Interviewer: The target is the copper chaperone CopZ: MTAETDTPQTTDSCCSPAGSCHGGAADVRIEPTAQTTAVYEVKGMTCGHCEGAVSSEIAEIAGVTSVEAVAATGQVTVTSEAPLTEEAVRAAVDEAGYELVGRTA

The starting binder is an antibody Fv: VH: QVQLQQSGPRLVRPSQTLSLTCAISGDSISSEYAHNSWIRQSPSRGLEWLGRTLYKTSWKNDYAVSVKSRITVNPDTSRNQFTLQLNSVTPEDTALYYCAREEFINYDDYRSYWGQGTLVTVSS VL: QSALTQPASVSGSPGQSITISCTGTSSDIGGYGYVSWYQQHPDKAPKVLLYDNTKRPSGVSSRFSGSKSGNTASLTISGLQAEDQADYHCSSYESHNLLVFGGGTKLTVL

The two are predicted to dock like this:
């Protein structure tokens, strides 16, 4: 689908007829990487060092651009080039010595 | 009232394993707010953090890169103590060894305790 | 090789204020590393003066204060007293929950 249009149609699908090529139209936009933000709840952070430990481990996950952990609320805000798997975040939080409760936003 | 008491040999020969013990009184080694570490001090290198053990659901150990291949820190809950084992020692491991415990109880309640220190000489 | 750089010595007169610096990198102080400061008198174990960059444990005088900007942390001692003569160390966490120390600073009170 199409494709097309403007893309066209093209293909229509269907793009196709015959092939979904679209000359002259605006180029397919390959957006620069958009930042994604997620908020997690982490249990057991009781200090500034605790915030730093969690932030440091999450920051080592490929694609993470910033991390803000707030011990007072247990919330950790992560900005990344692409969405992170919960498994990767959990592994990082576990490595820091804390417990990921889950994603809250 | 928390106190840390160190024990272990003061002279170790090269290539042997250095073993030190830190006994904790006044609180449990497995308190989840506590980090229990080994730190050494020498005139040439100053203070060096060697490693730590802590309990969060299970025991977790972290070791300094410089000694990671030779070090083990073992908690012993039945005796409420933790040990340092440093394998294959050389004279460069001669230092004053401390155990230390930091308690991150909550955002405004932090406590720190140090053992009395053990001067360990590594020589023939 | 200390990961953090401190001046080897500083001096001051009673009643003055002095500042001791501790400089690291973006992997520690400049990143997510929280700084602690320690006072050590001769033949004694270090004692924590500050943790989490600026916080004082219970019982530590308000004459000791801390700050951090960029890759540098600072300990300020106001109203110097003779008993402040000691060695002062800084530490910071770095990646993977590892701790690194500065080389230490000897404070002489003249």
């Amino acid at each position: 689908m199409t494709a097309e249009t403007d893309t066209p149609q093209t293909t229509d699908s269907c793009c196709s007829p015959a092939g979904s090529c679209h000359g002259g139209a605006a180029d397919v936009r390959i957006e620069p990487t958009a930042q994604t933000t997620a908020v997690y709840e982490v249990k057991g952070m009781t200090c500034g060092h605790c915030e730093g430990a969690v932030s440091s481990e999450i920051a080592e996950i490929a694609g993470v651009t910033s991390v803000e952990a707030v011990a007072a609320t247990g919330q950790v805000t992560v900005t990344s080039e692409a969405p992170l798997t919960e498994e990767a975040v959990r592994a990082a939080v576990d490595e820091a010595g804390y417990e990921l409760v889950g994603r809250t936003a | 009232q928390v106190q840390l008491q160190q024990s272990g040999p003061r002279l170790v020969r090269p290539s042997q394993t250095l073993s030190l013990t830190c006994a904790i009184s006044g609180d449990s080694i497995s308190s989840e707010y506590a980090h229990n570490s080994w730190i050494r001090q020498s005139p040439s290198r100053g203070l060096e953090w060697l490693g730590r053990t802590l309990y969060k659901t299970s025991w977790k150990n972290d070791y300094a890169v410089s000694v990671k291949s030779r070090i083990t820190v073992n908690p012993d809950t039945s005796r409420n103590q933790f040990t340092l084992q440093l394998n294959s020692v050389t004279p460069e491991d001669t230092a004053l060894y401390y155990c230390a415990r930091e308690e991150f109880i909550n955002y405004d309640d932090y406590r720190s305790y140090w053992g009395q220190g053990t001067l360990v000489t590594v020589s023939s | 090789q200390s990961a953090l750089t401190q001046p080897a010595s500083v001096s001051g007169s009673p009643g003055q204020s002095i500042t001791i610096s501790c400089t690291g990198t973006s992997s520690d102080i400049g990143g997510y590393g929280y700084v602690s400061w320690y006072q050590q008198h001769p033949d004694k174990a270090p004692k924590v003066l500050l943790y989490d960059n600026t916080k004082r444990p219970s019982g530590v005088s308000s004459r000791f204060s801390g700050s951090k900007s960029g890759n540098t942390a600072s300990l300020t001692i106001s109203g110097l007293q003779a008993e402040d003569q000691a060695d002062y160390h800084c530490s910071s966490y770095e990646s993977h929950n590892l701790l690194v120390f500065g080389g230490g600073t000897k404070l002489t009170v003249l």

Where do they meet?

Designer: Around target residues T46 to E60, A71, and E95 to Y98. Target residues have no prefix, H: and L: mark the antibody's heavy and light chains, and numbering is sequential along each. All structures here are predicted, and the outcomes are computed from them rather than measured.

Interviewer: H:T57 has no steady contact, while L:H96 hydrogen-bonds to E57 and rests against E60. Good or bad for predicted binding: H:T57H+L:H96R?

Designer: Good, and this mutant becomes the incumbent, our best so far. L:R96 meets A53 and forms salt bridges with E57 and E95; H:H57 grazes D94, Y98 and E99. Charge pairing may help, but neither replacement is tested alone.

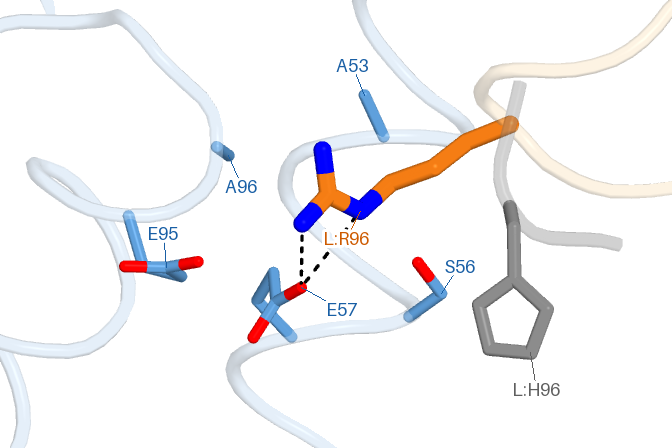
L:H96R near A53, E57 and E95, with the old side chain gray, the new orange and target residues blue. These views use one predicted model apiece and draw its polar contacts as dashes; the discussion ignores those that don't recur across predictions.

Interviewer: H:L54 has no steady contact. Should I expect H:L54R to leave binding intact, or change it?

Designer: Expect a change, much for the worse. No reliable pose emerges, so contacts cannot explain it. Possibly this incumbent accommodates another positive charge poorly.

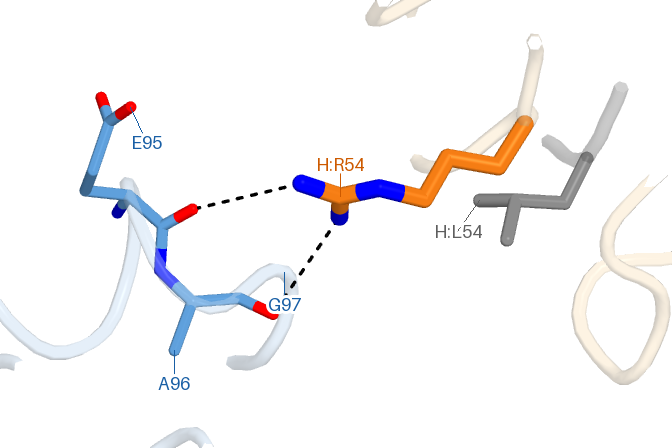
H:L54R near E95, A96 and G97.

Interviewer: H:K56 lies against G97 and hydrogen-bonds to Y98; L:Y93 bonds to H49. Where does H:K56Y+L:Y93R stand in predicted binding?

Designer: Far behind the incumbent, with no dependable placement. Either replacement could disrupt a hydrogen bond.

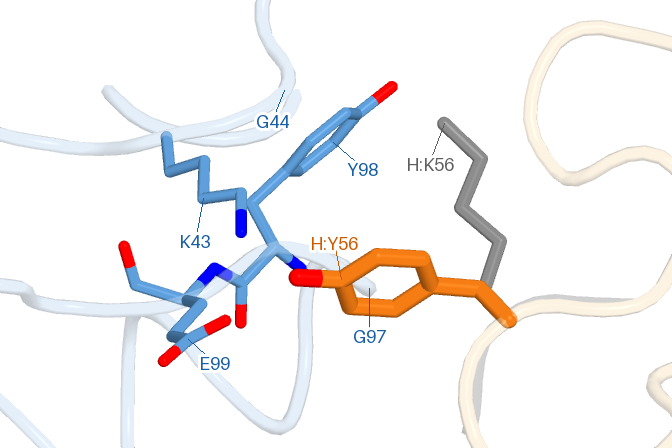
H:K56Y near G97, Y98 and E99, overlaid on the incumbent's pose.

Interviewer: L:Y34 covers G48, H49 and G52, and L:Y93 also presses on H49. Is L:Y34S+L:Y93Q good or bad?

Designer: Very bad for predicted binding, and the pose is uncertain. Losing both aromatic rings plausibly removes support around H49.

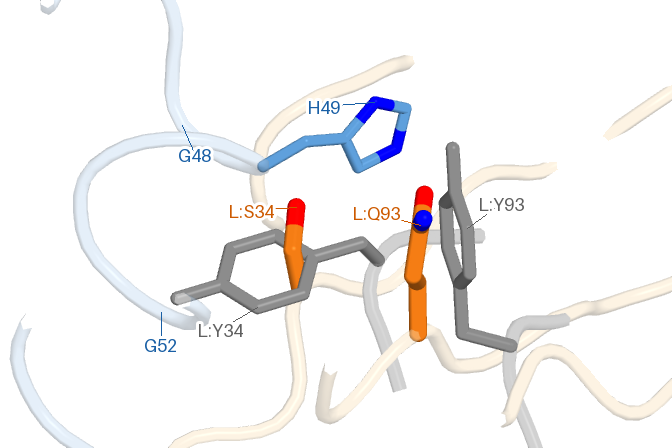
L:Y34S+L:Y93Q near G48, H49 and G52.

Interviewer: H:F104 sits against C47 and H49, its backbone bonded to T46, and H:K56 holds Y98. Does H:K56Q+H:F104I leave binding intact?

Designer: It makes predicted binding far worse, leaving no trustworthy pose. A charge and a ring disappear together, so the cause is unresolved.

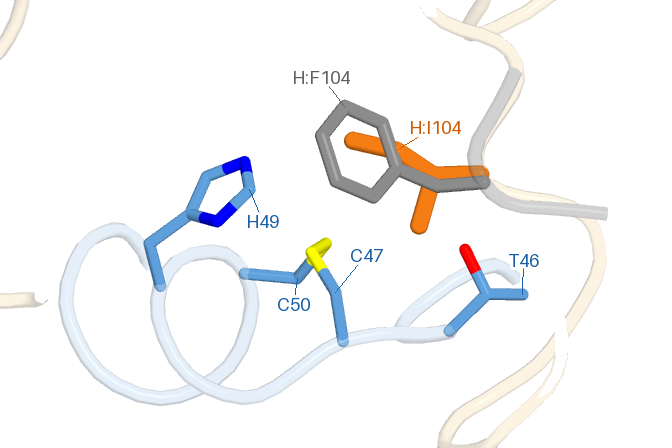
H:F104I near T46, C47 and H49, overlaid on the incumbent's pose.

Interviewer: L:D52 hydrogen-bonds to the backbone of G48 and H49, and to the H49 side chain. Where does L:D52L stand?

Designer: Far behind in modelled binding. The pose is unclear, but leucine's side chain cannot form those bonds, a likely cause.

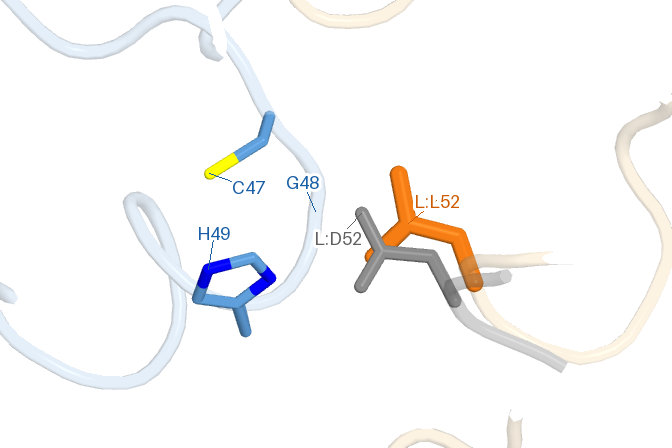
L:D52L near C47, G48 and H49, overlaid on the incumbent's pose.

Interviewer: H:F104 leans on C47 and H49, while H:I105 only brushes T46. Good or bad: H:F104L+H:I105N?

Designer: Very bad, as predicted, with no convincing pose. Leucine may substitute poorly for a flat ring, or asparagine may unsettle the loop.

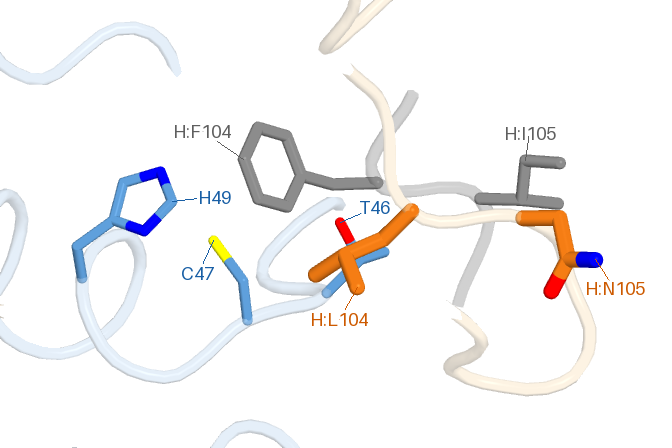
H:F104L+H:I105N near T46, C47 and H49, overlaid on the incumbent's pose.

Interviewer: Should I expect H:F104W alone, at that same C47 and H49 contact, to change binding?

Designer: Yes, the prediction is far worse, and the placement is unreliable. Being aromatic apparently isn't enough; tryptophan may be too bulky.

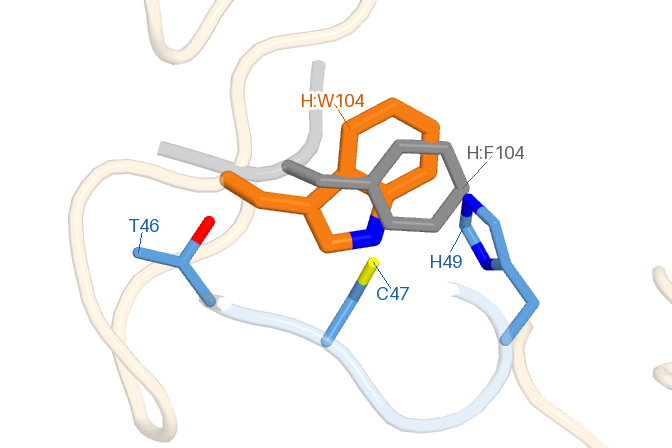
H:F104W near T46, C47 and H49.

Interviewer: H:H35 hardly reaches H49, and L:R96 pairs with E57 and E95. Where does H:H35E+L:R96H stand?

Designer: Ahead in predicted binding, so it becomes the incumbent. H:E35 rests against H49 and hydrogen-bonds to it, while the restored L:H96 bonds to E57. H:Y107 gains bonds to E51 and A71, though L:D52 and L:Y93 lose theirs to the H49 side chain. A carboxylate may suit that histidine, but the replacements' effects aren't separated.

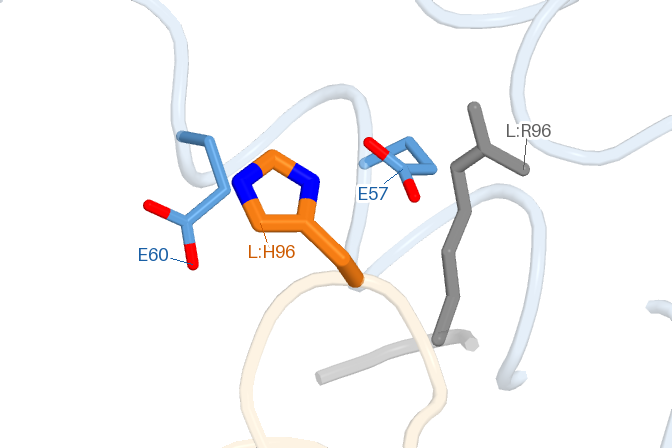
L:R96H near E57 and E60, with the old binder overlaid on the new pose.

Interviewer: H:F104 still contacts C47 and H49. Good or bad: H:F104T?

Designer: Very bad for computed binding. Threonine touches T46 and C47 but misses H49, and H:Y107 loses C47 and E51. The phenyl ring may both cover H49 and help position the loop.

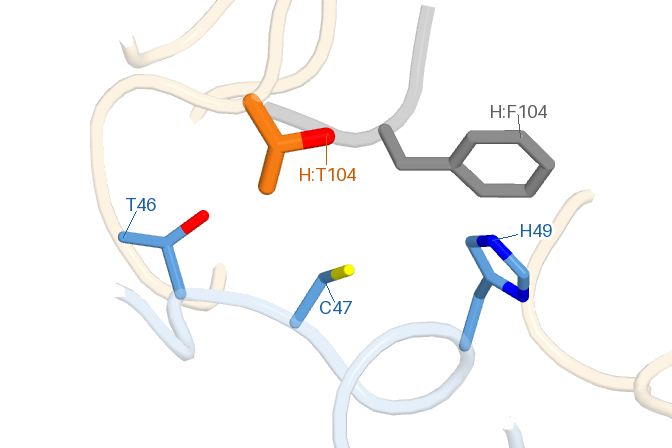
H:F104T near T46, C47 and H49.

Interviewer: H:H57 skims G97 and Y98, and H:I105 skims T46. Does H:H57I+H:I105V leave binding intact?

Designer: It changes predicted binding for the worse. H:I57 settles against G97 and H:V105 still grazes T46, but H:Y107 loses C47 and E51. That loss may matter, whichever replacement causes it.

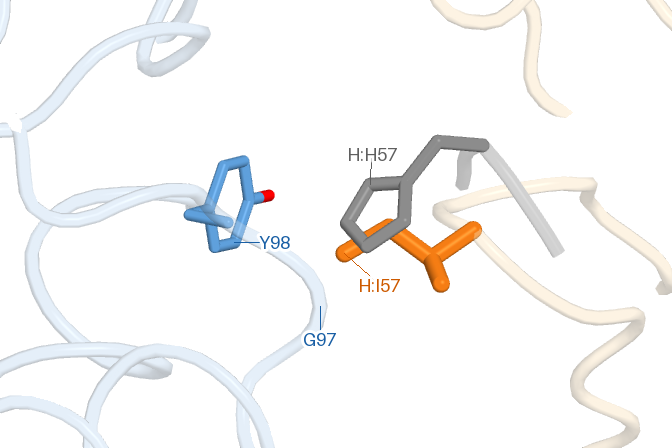
H:H57I near G97 and Y98.

Interviewer: L:S95 hydrogen-bonds to E60, and H:F104 covers C47 and H49. Where does H:F104V+L:S95N stand?

Designer: Far behind in the prediction, without a credible pose. That fits a need for phenylalanine, although L:S95N could contribute.

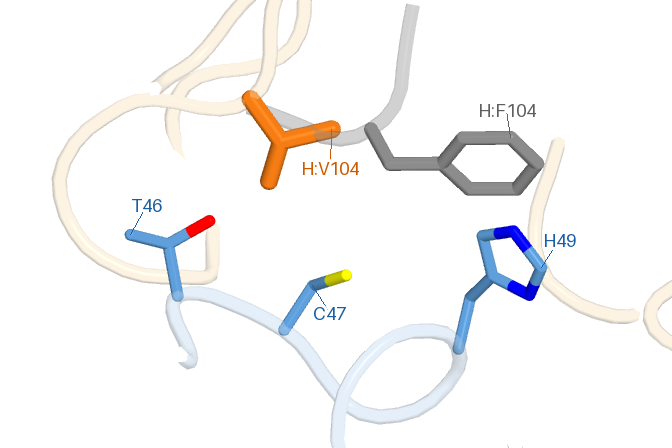
H:F104V near T46, C47 and H49.

Interviewer: H:K56 contacts G97 and Y98; L:Y32 lies along S55, S56, A59 and V67. Good or bad: H:K56R+L:Y32P?

Designer: Bad for predicted binding. Arginine keeps lysine's contacts, whereas proline makes no steady contact, and the pose shifts. Losing the tyrosine seems the likelier cause, though it isn't isolated.

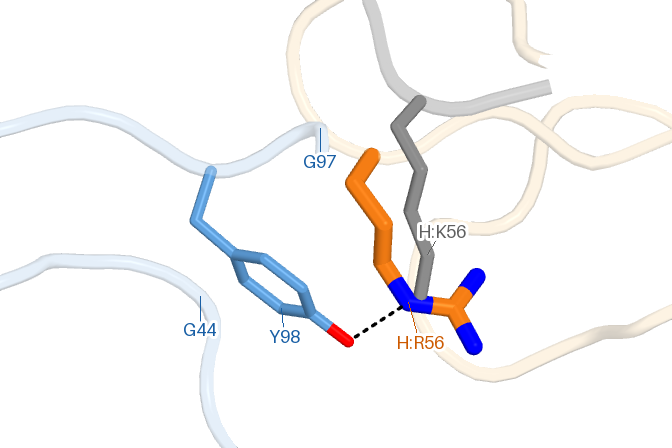
H:K56R near G44, G97 and Y98.

Interviewer: H:K60 rests against E95. Should I expect H:K60R to leave binding intact?

Designer: Expect it to worsen. Arginine bonds to the E95 backbone instead of packing there, and L:Y32 loses S56. With charge unchanged, shape may be what matters.

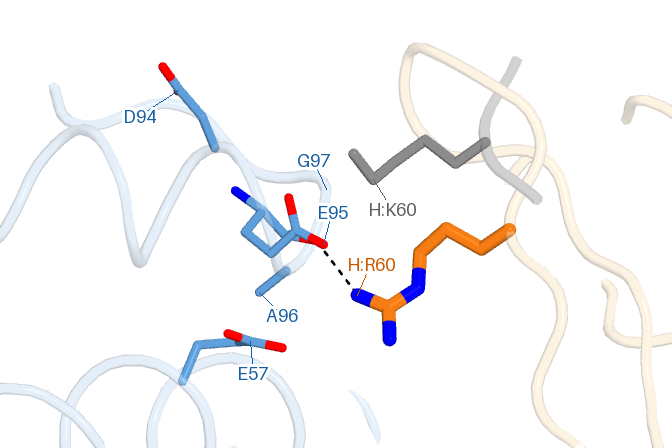
H:K60R near D94, E95 and G97.

Interviewer: H:I105 only brushes T46. Where does H:I105L stand?

Designer: About level in predicted binding, so the incumbent stays. Leucine touches T46 just as lightly, probably why this similar side chain changes little.

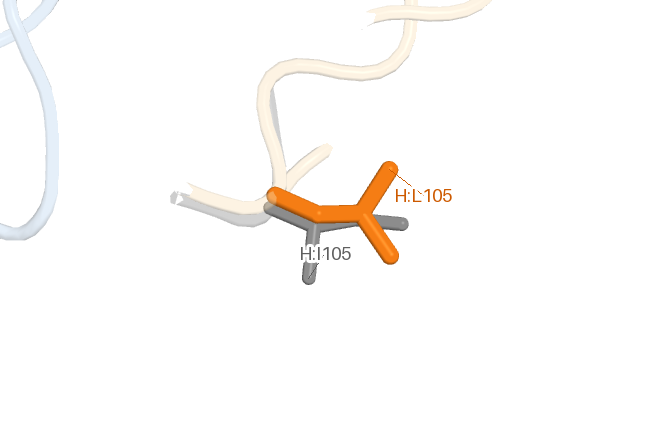
H:I105L, with no target residue close enough to draw.

Interviewer: H:L54 still lacks a steady contact. Good or bad on this incumbent: H:L54R?

Designer: Good for predicted binding, and it is carried forward. Arginine hydrogen-bonds to the backbone of E95 and A96, while H:K60 gains a bond to the D94 backbone. Carbonyls at a helix end generally suit positive donors. Since this replacement fared badly before H:H35E+L:R96H, the less positive background may be what permits it.

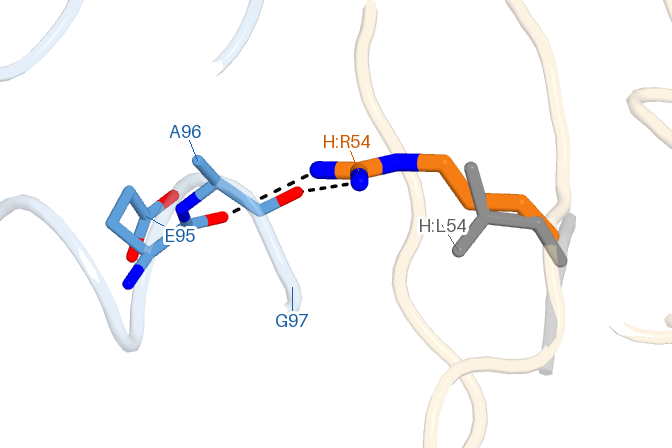
H:L54R near E95, A96 and G97.

Interviewer: H:N106 lightly touches T46 and C47. Does H:N106V leave binding intact, or change it?

Designer: It makes predicted binding far worse. Valine still grazes T46, but H:E35 loses its packing with H49 and H:R54 its bond to E95. Asparagine may support the loop's shape; its own contacts explain little.

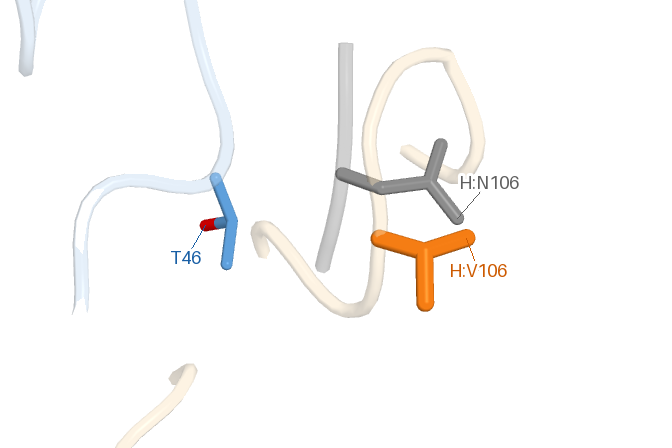
H:N106V near T46, with the old binder overlaid on the new pose.

Interviewer: Which design is best overall?

Designer: The one carrying H:H35E+H:L54R+H:T57H, predicted to bind far better than the start, with a confidently modelled interface: VH: QVQLQQSGPRLVRPSQTLSLTCAISGDSISSEYAENSWIRQSPSRGLEWLGRTRYKHSWKNDYAVSVKSRITVNPDTSRNQFTLQLNSVTPEDTALYYCAREEFINYDDYRSYWGQGTLVTVSS VL: QSALTQPASVSGSPGQSITISCTGTSSDIGGYGYVSWYQQHPDKAPKVLLYDNTKRPSGVSSRFSGSKSGNTASLTISGLQAEDQADYHCSSYESHNLLVFGGGTKLTVL

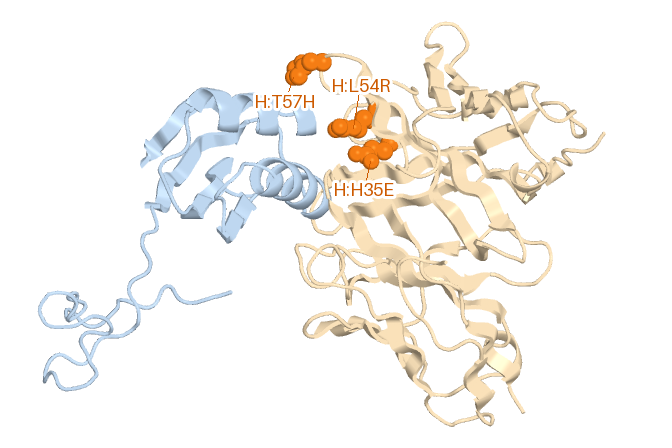
The final complex, with the target pale blue, the binder pale orange and side chains differing from the start as orange spheres.

Interviewer: What does this target want from a binder?

Designer: The predictions favor surrounding H49 with the rings of H:F104, L:Y34 and L:Y93, plus an acidic partner at H:E35. Tyrosines H:Y107 and L:Y32 add packing and hydrogen bonds at E51, and L:H96 bonds to E57. Along D94 to Y98, they favor the positive donors H:R54, H:K56 and H:K60, although that arginine helps only in the background with H:E35 and L:H96.

They disfavor smaller or larger replacements for H:F104, leucine at L:D52, arginine at H:K60 and valine at H:N106. Light contact is no guarantee of tolerance: H:I105 accepts leucine, but the predictions favor keeping asparagine next door.